# Swapping side chains on a nanobody against Immunity protein 70

The target is Immunity protein 70 from Actinomycetes.

Target sequence: MGLMLFPGDGDVTSPDVSWSYTSFHMFREWLADVEGFTLAEMNGFGGDRAWSSISTTLTPLLDHPDDDGSLTTTQCAVMLPRLEAIIDQFHPEDSDPVLQRRVDDTRQLVTVMKYCLDKGAELLFG

Starting nanobody, numbered sequentially rather than by an antibody scheme: QLQLQESGPGLVKPSETLSLTCTVSGGSITSLNYAWGWIRQPPGKGLEWIGDILGSGYTLYNPSLENRVTISVDTSKNQFSLKLSSVTAADTAVYYCARSKVTNEGELEEDVRGQGTLVTVSS

Co-folded model of the target and the binder:
Amino acid sequence: MGLMLFPGDGDVTSPDVSWSYTSFHMFREWLADVEGFTLAEMNGFGGDRAWSSISTTLTPLLDHPDDDGSLTTTQCAVMLPRLEAIIDQFHPEDSDPVLQRRVDDTRQLVTVMKYCLDKGAELLFG
Amino acid sequence: QLQLQESGPGLVKPSETLSLTCTVSGGSITSLNYAWGWIRQPPGKGLEWIGDILGSGYTLYNPSLENRVTISVDTSKNQFSLKLSSVTAADTAVYYCARSKVTNEGELEEDVRGQGTLVTVSS
């Protein structure tokens, strides 16, 4: 049982990206670390730190239910430059298989979000 | 103080391309905190969103216009532009350029709008 992020265009052949719920949580923890904060300290994740105190464009993904809802094309467009920069930050010669998986997941998420922009479709959590 | 000024031809023939430029003064067009957009108001109708371009270069277009619209940036001139192809009389409107603030929630809120320029599509 897991989570899929997919375009809301009704086309089952569209690109998607998937995680177990545990893996998605770990992916978001990794993104928060890259952005310079600890996800577990935030409101909604067991902490009391306000999201307004964080300087990142990734808030729509990080402060989101993991089993329902969507991201708009605007939210995707706002996040894409930072996600692309994160991919570029980690050079292909790194030999850490966990890190490589995080980068590969980010790359696939970028692919899906770009598809959403192209189709004018929201990114659904399912 | 940021100011936006639309410029371009006021008359365009059917089937041709409508082309407008927005000149930005008092601020930089490349900030990731803002998006730069076009809206229009046909005679006797409400405002219609055309699209936005973010400081990053990513574009968002109204789906009803998507196939005919291009928004682009010239950073060296601190300008952004609109091209709308294959125009008809239905494209006659007052066209406005606008700046929107990017919110923490990843949404756009308009905070500055130009004075507008009438573009008439006519033979």
């Amino acid at each position: 049982m897991g989570l899929m992020l997919f375009p809301g265009d009704g086309d089952v052949t569209s690109p998607d990206v998937s995680w177990s719920y545990t893996s998605f949580h770990m992916f978001r923890e990794w993104l928060a670390d890259v952005e310079g904060f600890t996800l577990a300290e935030m409101n909604g994740f067991g902490g009391d730190r306000a999201w307004s105190s964080i300087s990142t464009t990734l808030t729509p993904l990080l402060d989101h239910p993991d089993d329902d809802g969507s991201l708009t094309t605007t939210q995707c467009a706002v996040m894409l430059p930072r996600l692309e920069a994160i991919i570029d930050q980690f050079h292909p010669e790194d030999s850490d298989p966990v890190l490589q998986r995080r980068v590969d997941d980010t790359r696939q998420l970028v692919t899906v979000m770009k598809y959403c922009l192209d189709k004018g479709a929201e990114l659904l959590f399912g | 103080q940021l100011q936006l000024q639309e410029s371009g031809p006021g008359l365009v023939k059917p089937s041709e391309t409508l082309s407008l430029t927005c000149t930005v003064s008092g601020g930089s067009i490349t900030s990731l905190n803002y998006a730069w957009g076009w809206i229009r108001q046909p005679p006797g109708k409400g405002l219609e969103w055309i699209g936005d371009i973010l400081g990053s270069g990513y574009t968002l277009y109204n789906p009803s216009l998507e196939n005919r619209v291009t928004i682009s940036v010239d950073t060296s001139k601190n300008q952004f532009s609109l091209k709308l192809s294959s125009v008809t009389a239905a494209d006659t409107a007052v066209y406005y350029c606008a700046r929107s603030k990017v919110t923490n929630e990843g949404e756009l809120e308009e905070d500055v709008r130009g004075q507008g320029t009438l573009v008439t599509v006519s033979s």

Every complex described here is a computed model, and every binding outcome is a prediction rather than a measurement.

## 1. L54W and N104V

In the starting design, our first parent, CDR2 residue L54 rests on the target's helical A77 and V78, while N104 in CDR3 grazes target T59 and P60. In silico, the double mutant's affinity falls far below the parent's. No reliable binding pose emerges. Tryptophan may be too bulky for the leucine's place, but either swap could be responsible.

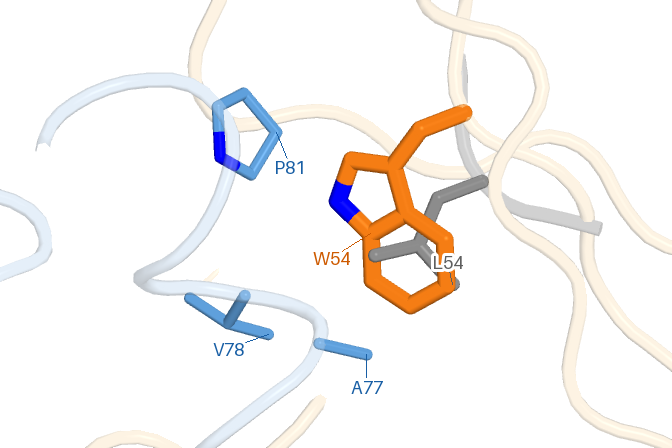
L54W beside target A77, V78 and P81, with the old side chain gray, the new one orange and target residues blue. Here and below, any dashes link polar atoms that lie close in one sampled model; a bond that most other predictions lack is treated as absent in the text.

## 2. L32I

The binder's L32, in CDR1, makes no consistent contact with the target. Following L32I, the target is predicted to be bound about as well as by the parent. Isoleucine finds no lasting partner either, which probably explains the tie. The parent stays.

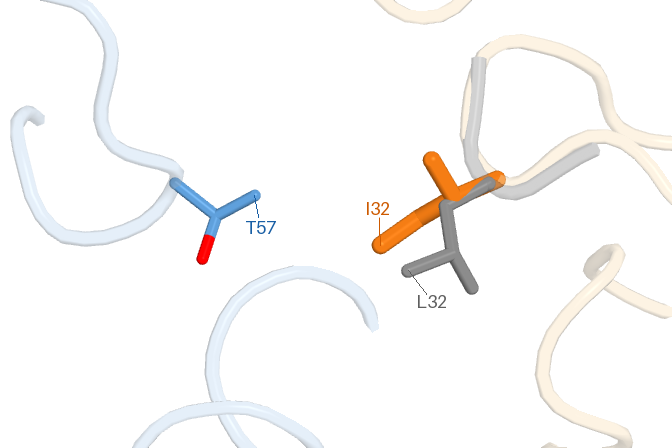
L32I with target T57.

## 3. S56I and G106D

S56 in CDR2 sits against target P81, and G106 in CDR3 skims target P60, T74, Q75 and V78. Together, these swaps greatly weaken predicted binding. The mutant cannot be placed with confidence. Both replace small residues close to the target, so crowding is plausible at either site.

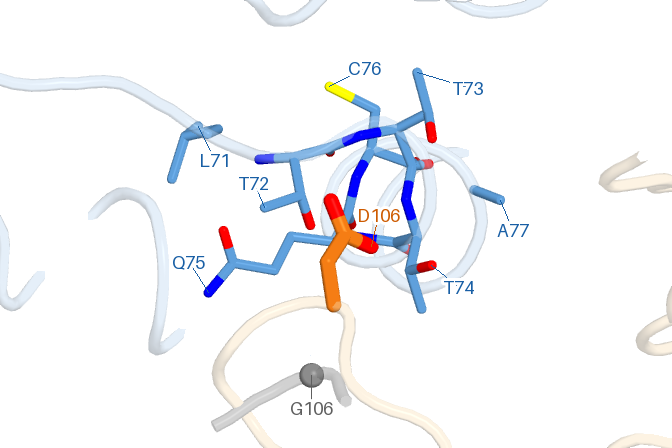
G106D laid onto the parent's pose, beside target residues L71 through A77.

## 4. S56Y and Y58W

Binder S56 leans on target P81. Nearby in CDR2, Y58 lies against the target's helical L80, P81, E84, K114 and L117, and hydrogen-bonds to E84. Introducing both swaps sharply decreases computed affinity. The model offers no dependable complex. The larger rings may not fit around P81, and tryptophan lacks tyrosine's hydroxyl, but these effects cannot be separated here.

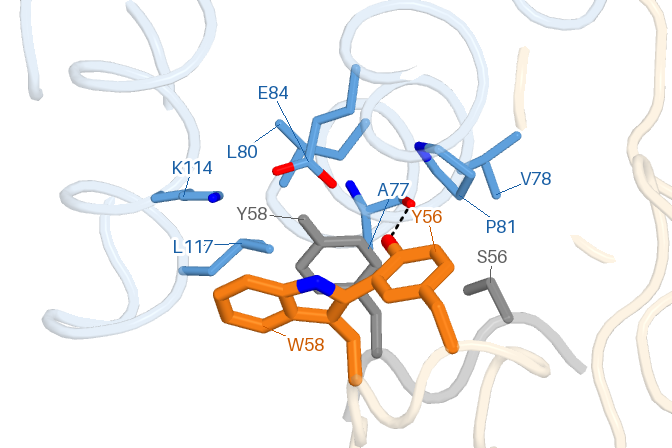
S56Y and Y58W among target residues including L80, P81, E84, K114 and L117.

## 5. Y58N

This mutant changes only binder Y58, the ring that spans target L80, P81 and L117 and bonds to E84. The swap compromises predicted affinity. Asparagine merely brushes target A77, L80 and P81, and the hydrogen bond is gone. Although polar, it seems too short to reach E84 or cover the nonpolar surface, and the parent keeps its tyrosine.

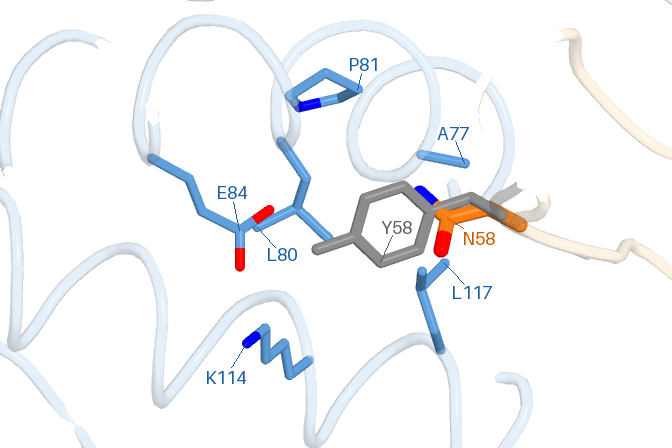
Y58N with target A77, L80, P81, E84, K114 and L117.

## 6. V102I

V102 in the binder's CDR3 touches target V78. The V102I mutant's modelled affinity is on par with the parent's. Isoleucine keeps that contact, while binder Y58 loses its packing against target E84. The extra carbon appears to be tolerated without reaching anything new, and the swap is not kept.

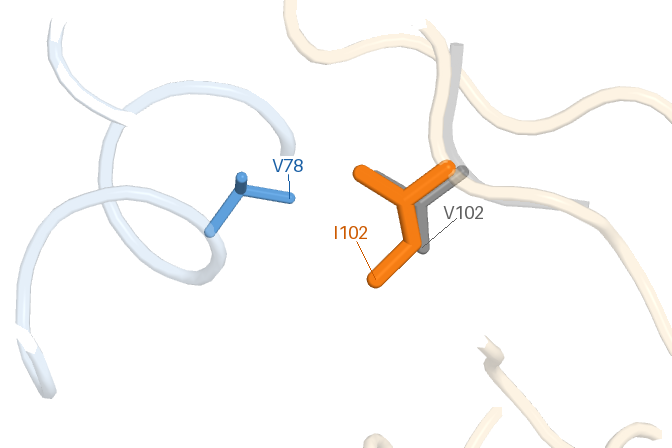
V102I next to target V78.

## 7. Y58D

Aspartate now replaces binder Y58, the hydrogen-bond partner of target E84 and neighbor of target L80 and L117. After this swap, the target is expected to be bound far worse than by the parent. No convincing pose remains. Besides losing the ring, the mutant would put a negative charge near E84 and the leucines, which may explain why it fares worse than Y58N.

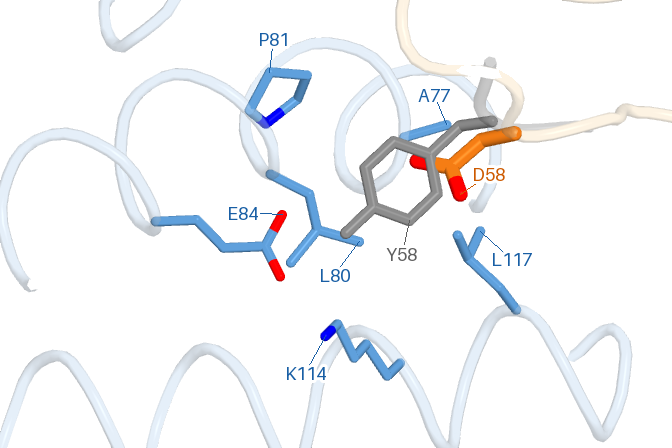
Y58D amid target residues including L80, E84, K114 and L117.

## 8. G57K

G57 in CDR2 has no regular partner on the target. Placing lysine here strengthens predicted binding, and this mutant becomes the parent.

K57 forms a salt bridge with target E84, an attraction that apparently outweighs the nearby positive charge of target K114. Other contacts shift too and may contribute: binder L32 settles on target P81 and binder L108 on target V78, while binder S56 loses its hold on P81.

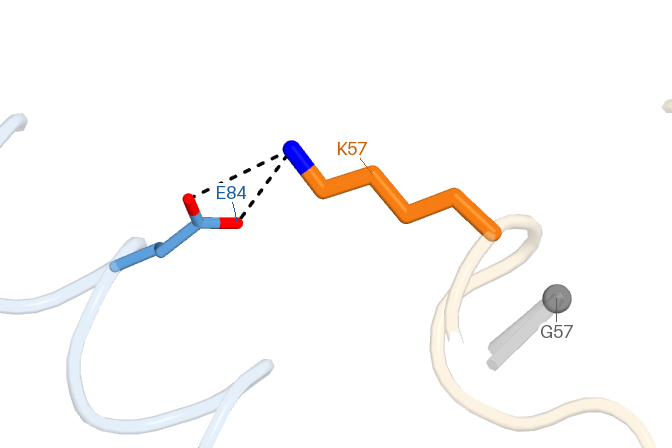
G57K with target E84.

## 9. Y58G and N104I

Binder Y58 still covers the target patch around P81 and E84, while binder N104 lightly meets target W51, S52, I54, T59 and P60. Introducing the pair greatly decreases modelled affinity. There is no trustworthy pose to inspect. Removing the tyrosine side chain is a likely cause, given the single swaps at 58, though N104I may add to the loss.

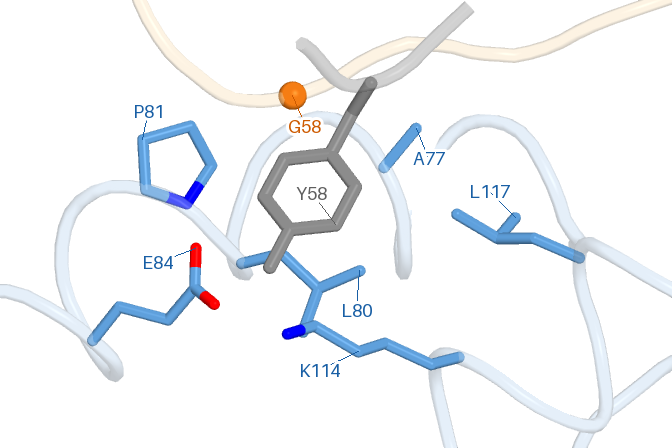
Y58G with target A77, L80, P81, E84, K114 and L117.

## 10. L32W and Y58S

In this parent, L32 contacts target P81 and R82, and Y58 bonds to target E84 while covering the surface beside it. The double swap severely compromises predicted affinity. The binder finds no well-defined placement. Serine keeps a hydroxyl but presumably lacks the reach and surface of the ring; the tryptophan's own effect is unknown.

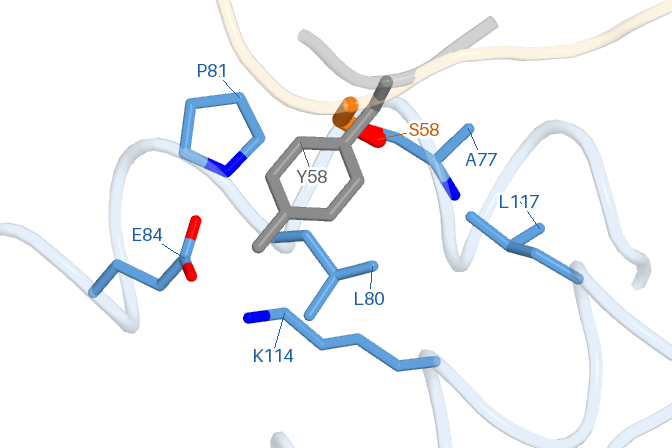
Y58S beside target residues including L80, P81, E84 and L117.

## 11. L54I

Binder L54 occupies the small hydrophobic surface of target A77 and V78. In silico, the L54I mutant's affinity roughly matches the parent's. Isoleucine touches the same residues, although binder L108 slips off target V78. The site seems to accept either branching pattern at this size. The parent retains leucine.

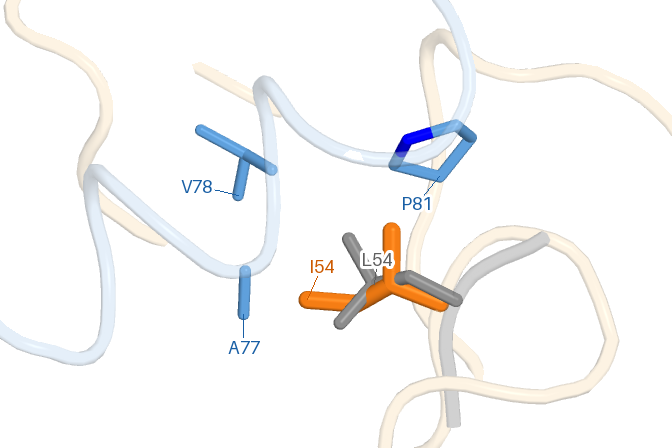
L54I alongside target A77, V78 and P81.

## 12. N104W and E105Q

In CDR3, N104 has only glancing contact around target W51, S52 and T59, and E105 makes a backbone hydrogen bond to target Q75. Following both swaps, the target is predicted to be bound about as well as before.

W104 now lies firmly against W51, S52 and T59. Q105 keeps the bond to Q75, as suits an interaction made through the backbone. The contacts do not explain why the added packing brings no gain, and neither swap is carried forward.

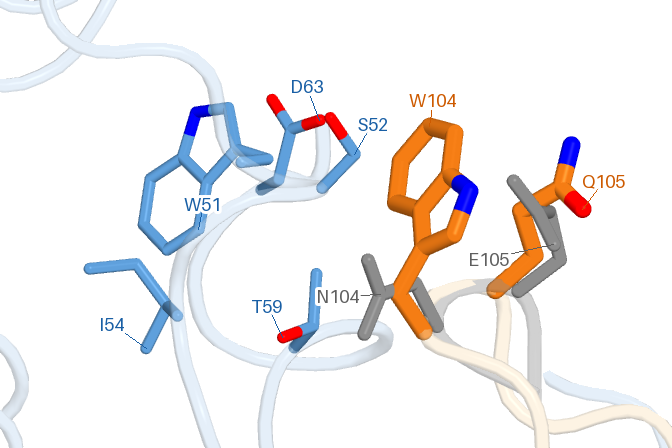
N104W and E105Q with target W51, S52, I54, T59 and D63.

## 13. L32I and N33F

In CDR1, L32 rests on target P81 and R82, while N33 only just reaches target T57. These swaps strengthen computed binding, and both join K57 in the new parent.

I32 keeps P81 and R82 and adds T57, while F33 lies along the target loop at S55, T56 and T57. A ring can cover the carbon atoms of such polar residues, so broader packing is the likely benefit. L32I alone is neutral in mutant 2, but that parent's residue 32 is not engaged with the target, so the credit here stays with the pair.

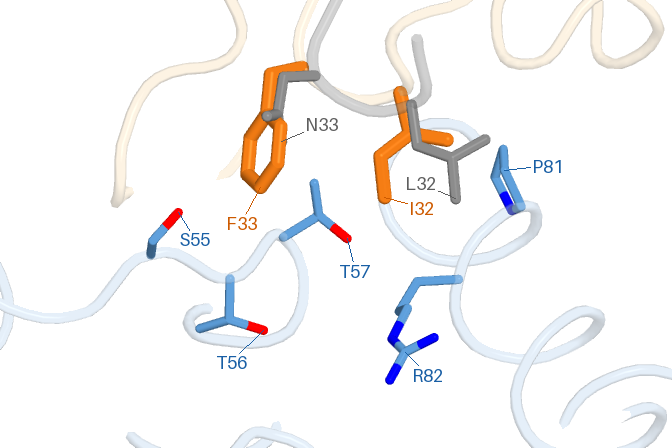
L32I and N33F with target S55, T56, T57, P81 and R82.

## 14. Y58K and L108R

Binder Y58 lies on the patch that includes target L80, E84, K114 and L117, and L108 in CDR3 meets target T74. Introducing these positive charges decreases expected affinity by a wide margin. No credible complex results. Lysine might pair with E84, but it would also approach K114 and cannot supply a flat ring. Arginine may separately disturb the contact at T74.

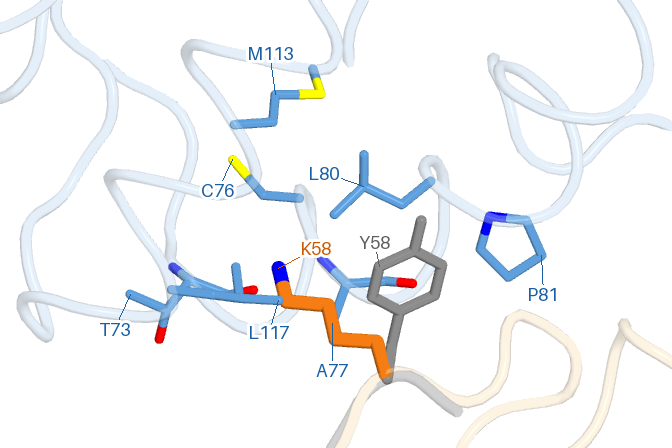
Y58K laid onto the parent's pose, with target residues including A77, L80, P81, M113 and L117.

## 15. L108D

Here binder L108, which leans on target T74, changes alone. The swap badly compromises predicted affinity. The binder's position becomes uncertain. Aspartate probably gives up nonpolar packing against the threonine and is costly to shield from water, a reminder that a modest-looking contact can matter a great deal.

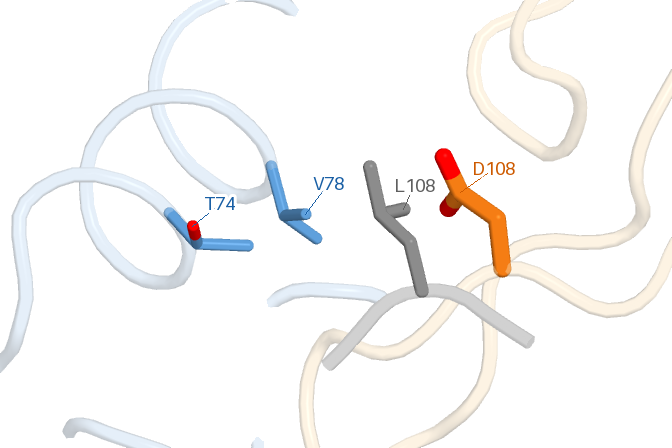
L108D near target T74 and V78.

## 16. V102Y

Binder V102 sits against target V78. In silico, the V102Y mutant's affinity drops far below the parent's. Tyrosine keeps V78 and reaches target T57, and binder N104 gains target S52, but L60 in the binder's CDR2 loses target T73. Since isoleucine is tolerated here, the larger ring may be nudging the binder out of position, though the contacts alone do not explain so large a loss.

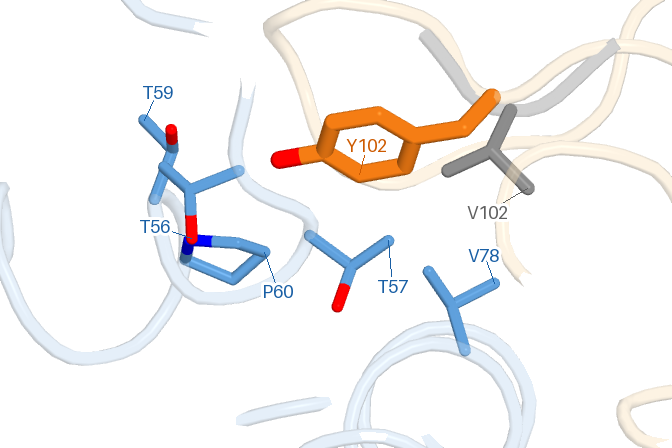
V102Y with target T56, T57, T59, P60 and V78.

## The final design and what the predictions favor

The best design is mutant 13, which carries L32I, N33F and G57K. Its interface is modelled with confidence, and it is predicted to bind far better than the starting nanobody.

Final sequence: QLQLQESGPGLVKPSETLSLTCTVSGGSITSIFYAWGWIRQPPGKGLEWIGDILGSKYTLYNPSLENRVTISVDTSKNQFSLKLSSVTAADTAVYYCARSKVTNEGELEEDVRGQGTLVTVSS

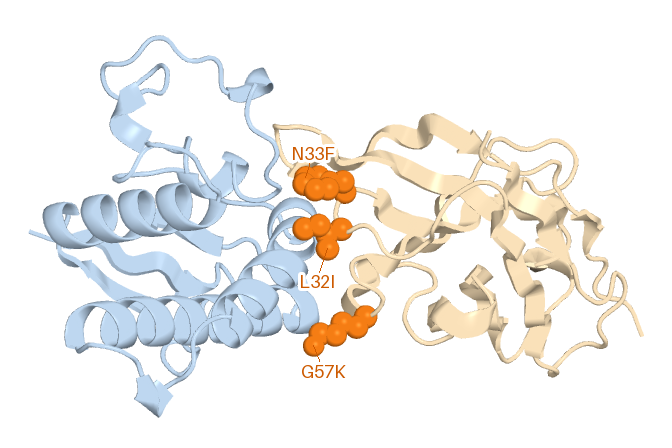
The final complex, with the target pale blue, the binder pale orange and the side chains changed by L32I, N33F and G57K as orange spheres.

The predictions favor a binder that keeps tyrosine at 58, covering the target's helical surface at L80, P81, K114 and L117 and hydrogen-bonding to E84. Every mutant that replaces it fares worse. Next door, they favor lysine at 57 to pair with the same glutamate. In CDR1, isoleucine at 32 together with phenylalanine at 33 extends the interface onto the target's S55 to T57 loop.

Aliphatic side chains suit the target surface from T73 to V78: leucine or isoleucine at binder position 54, valine or isoleucine at 102, and leucine at 108. Binder L60 also sits here, though it is never varied, and the backbone bond from binder position 105 to target Q75 holds with glutamate or glutamine.

The predictions argue against short polar residues at binder position 58, aspartate at 108 and tyrosine at 102. Larger residues at 54, 56 and 106 are also suspect, although that evidence comes only from double swaps. Added bulk is favored where it appears to reach new target surface while leaving the existing helical contacts in place, and extra contact alone does not ensure a predicted gain.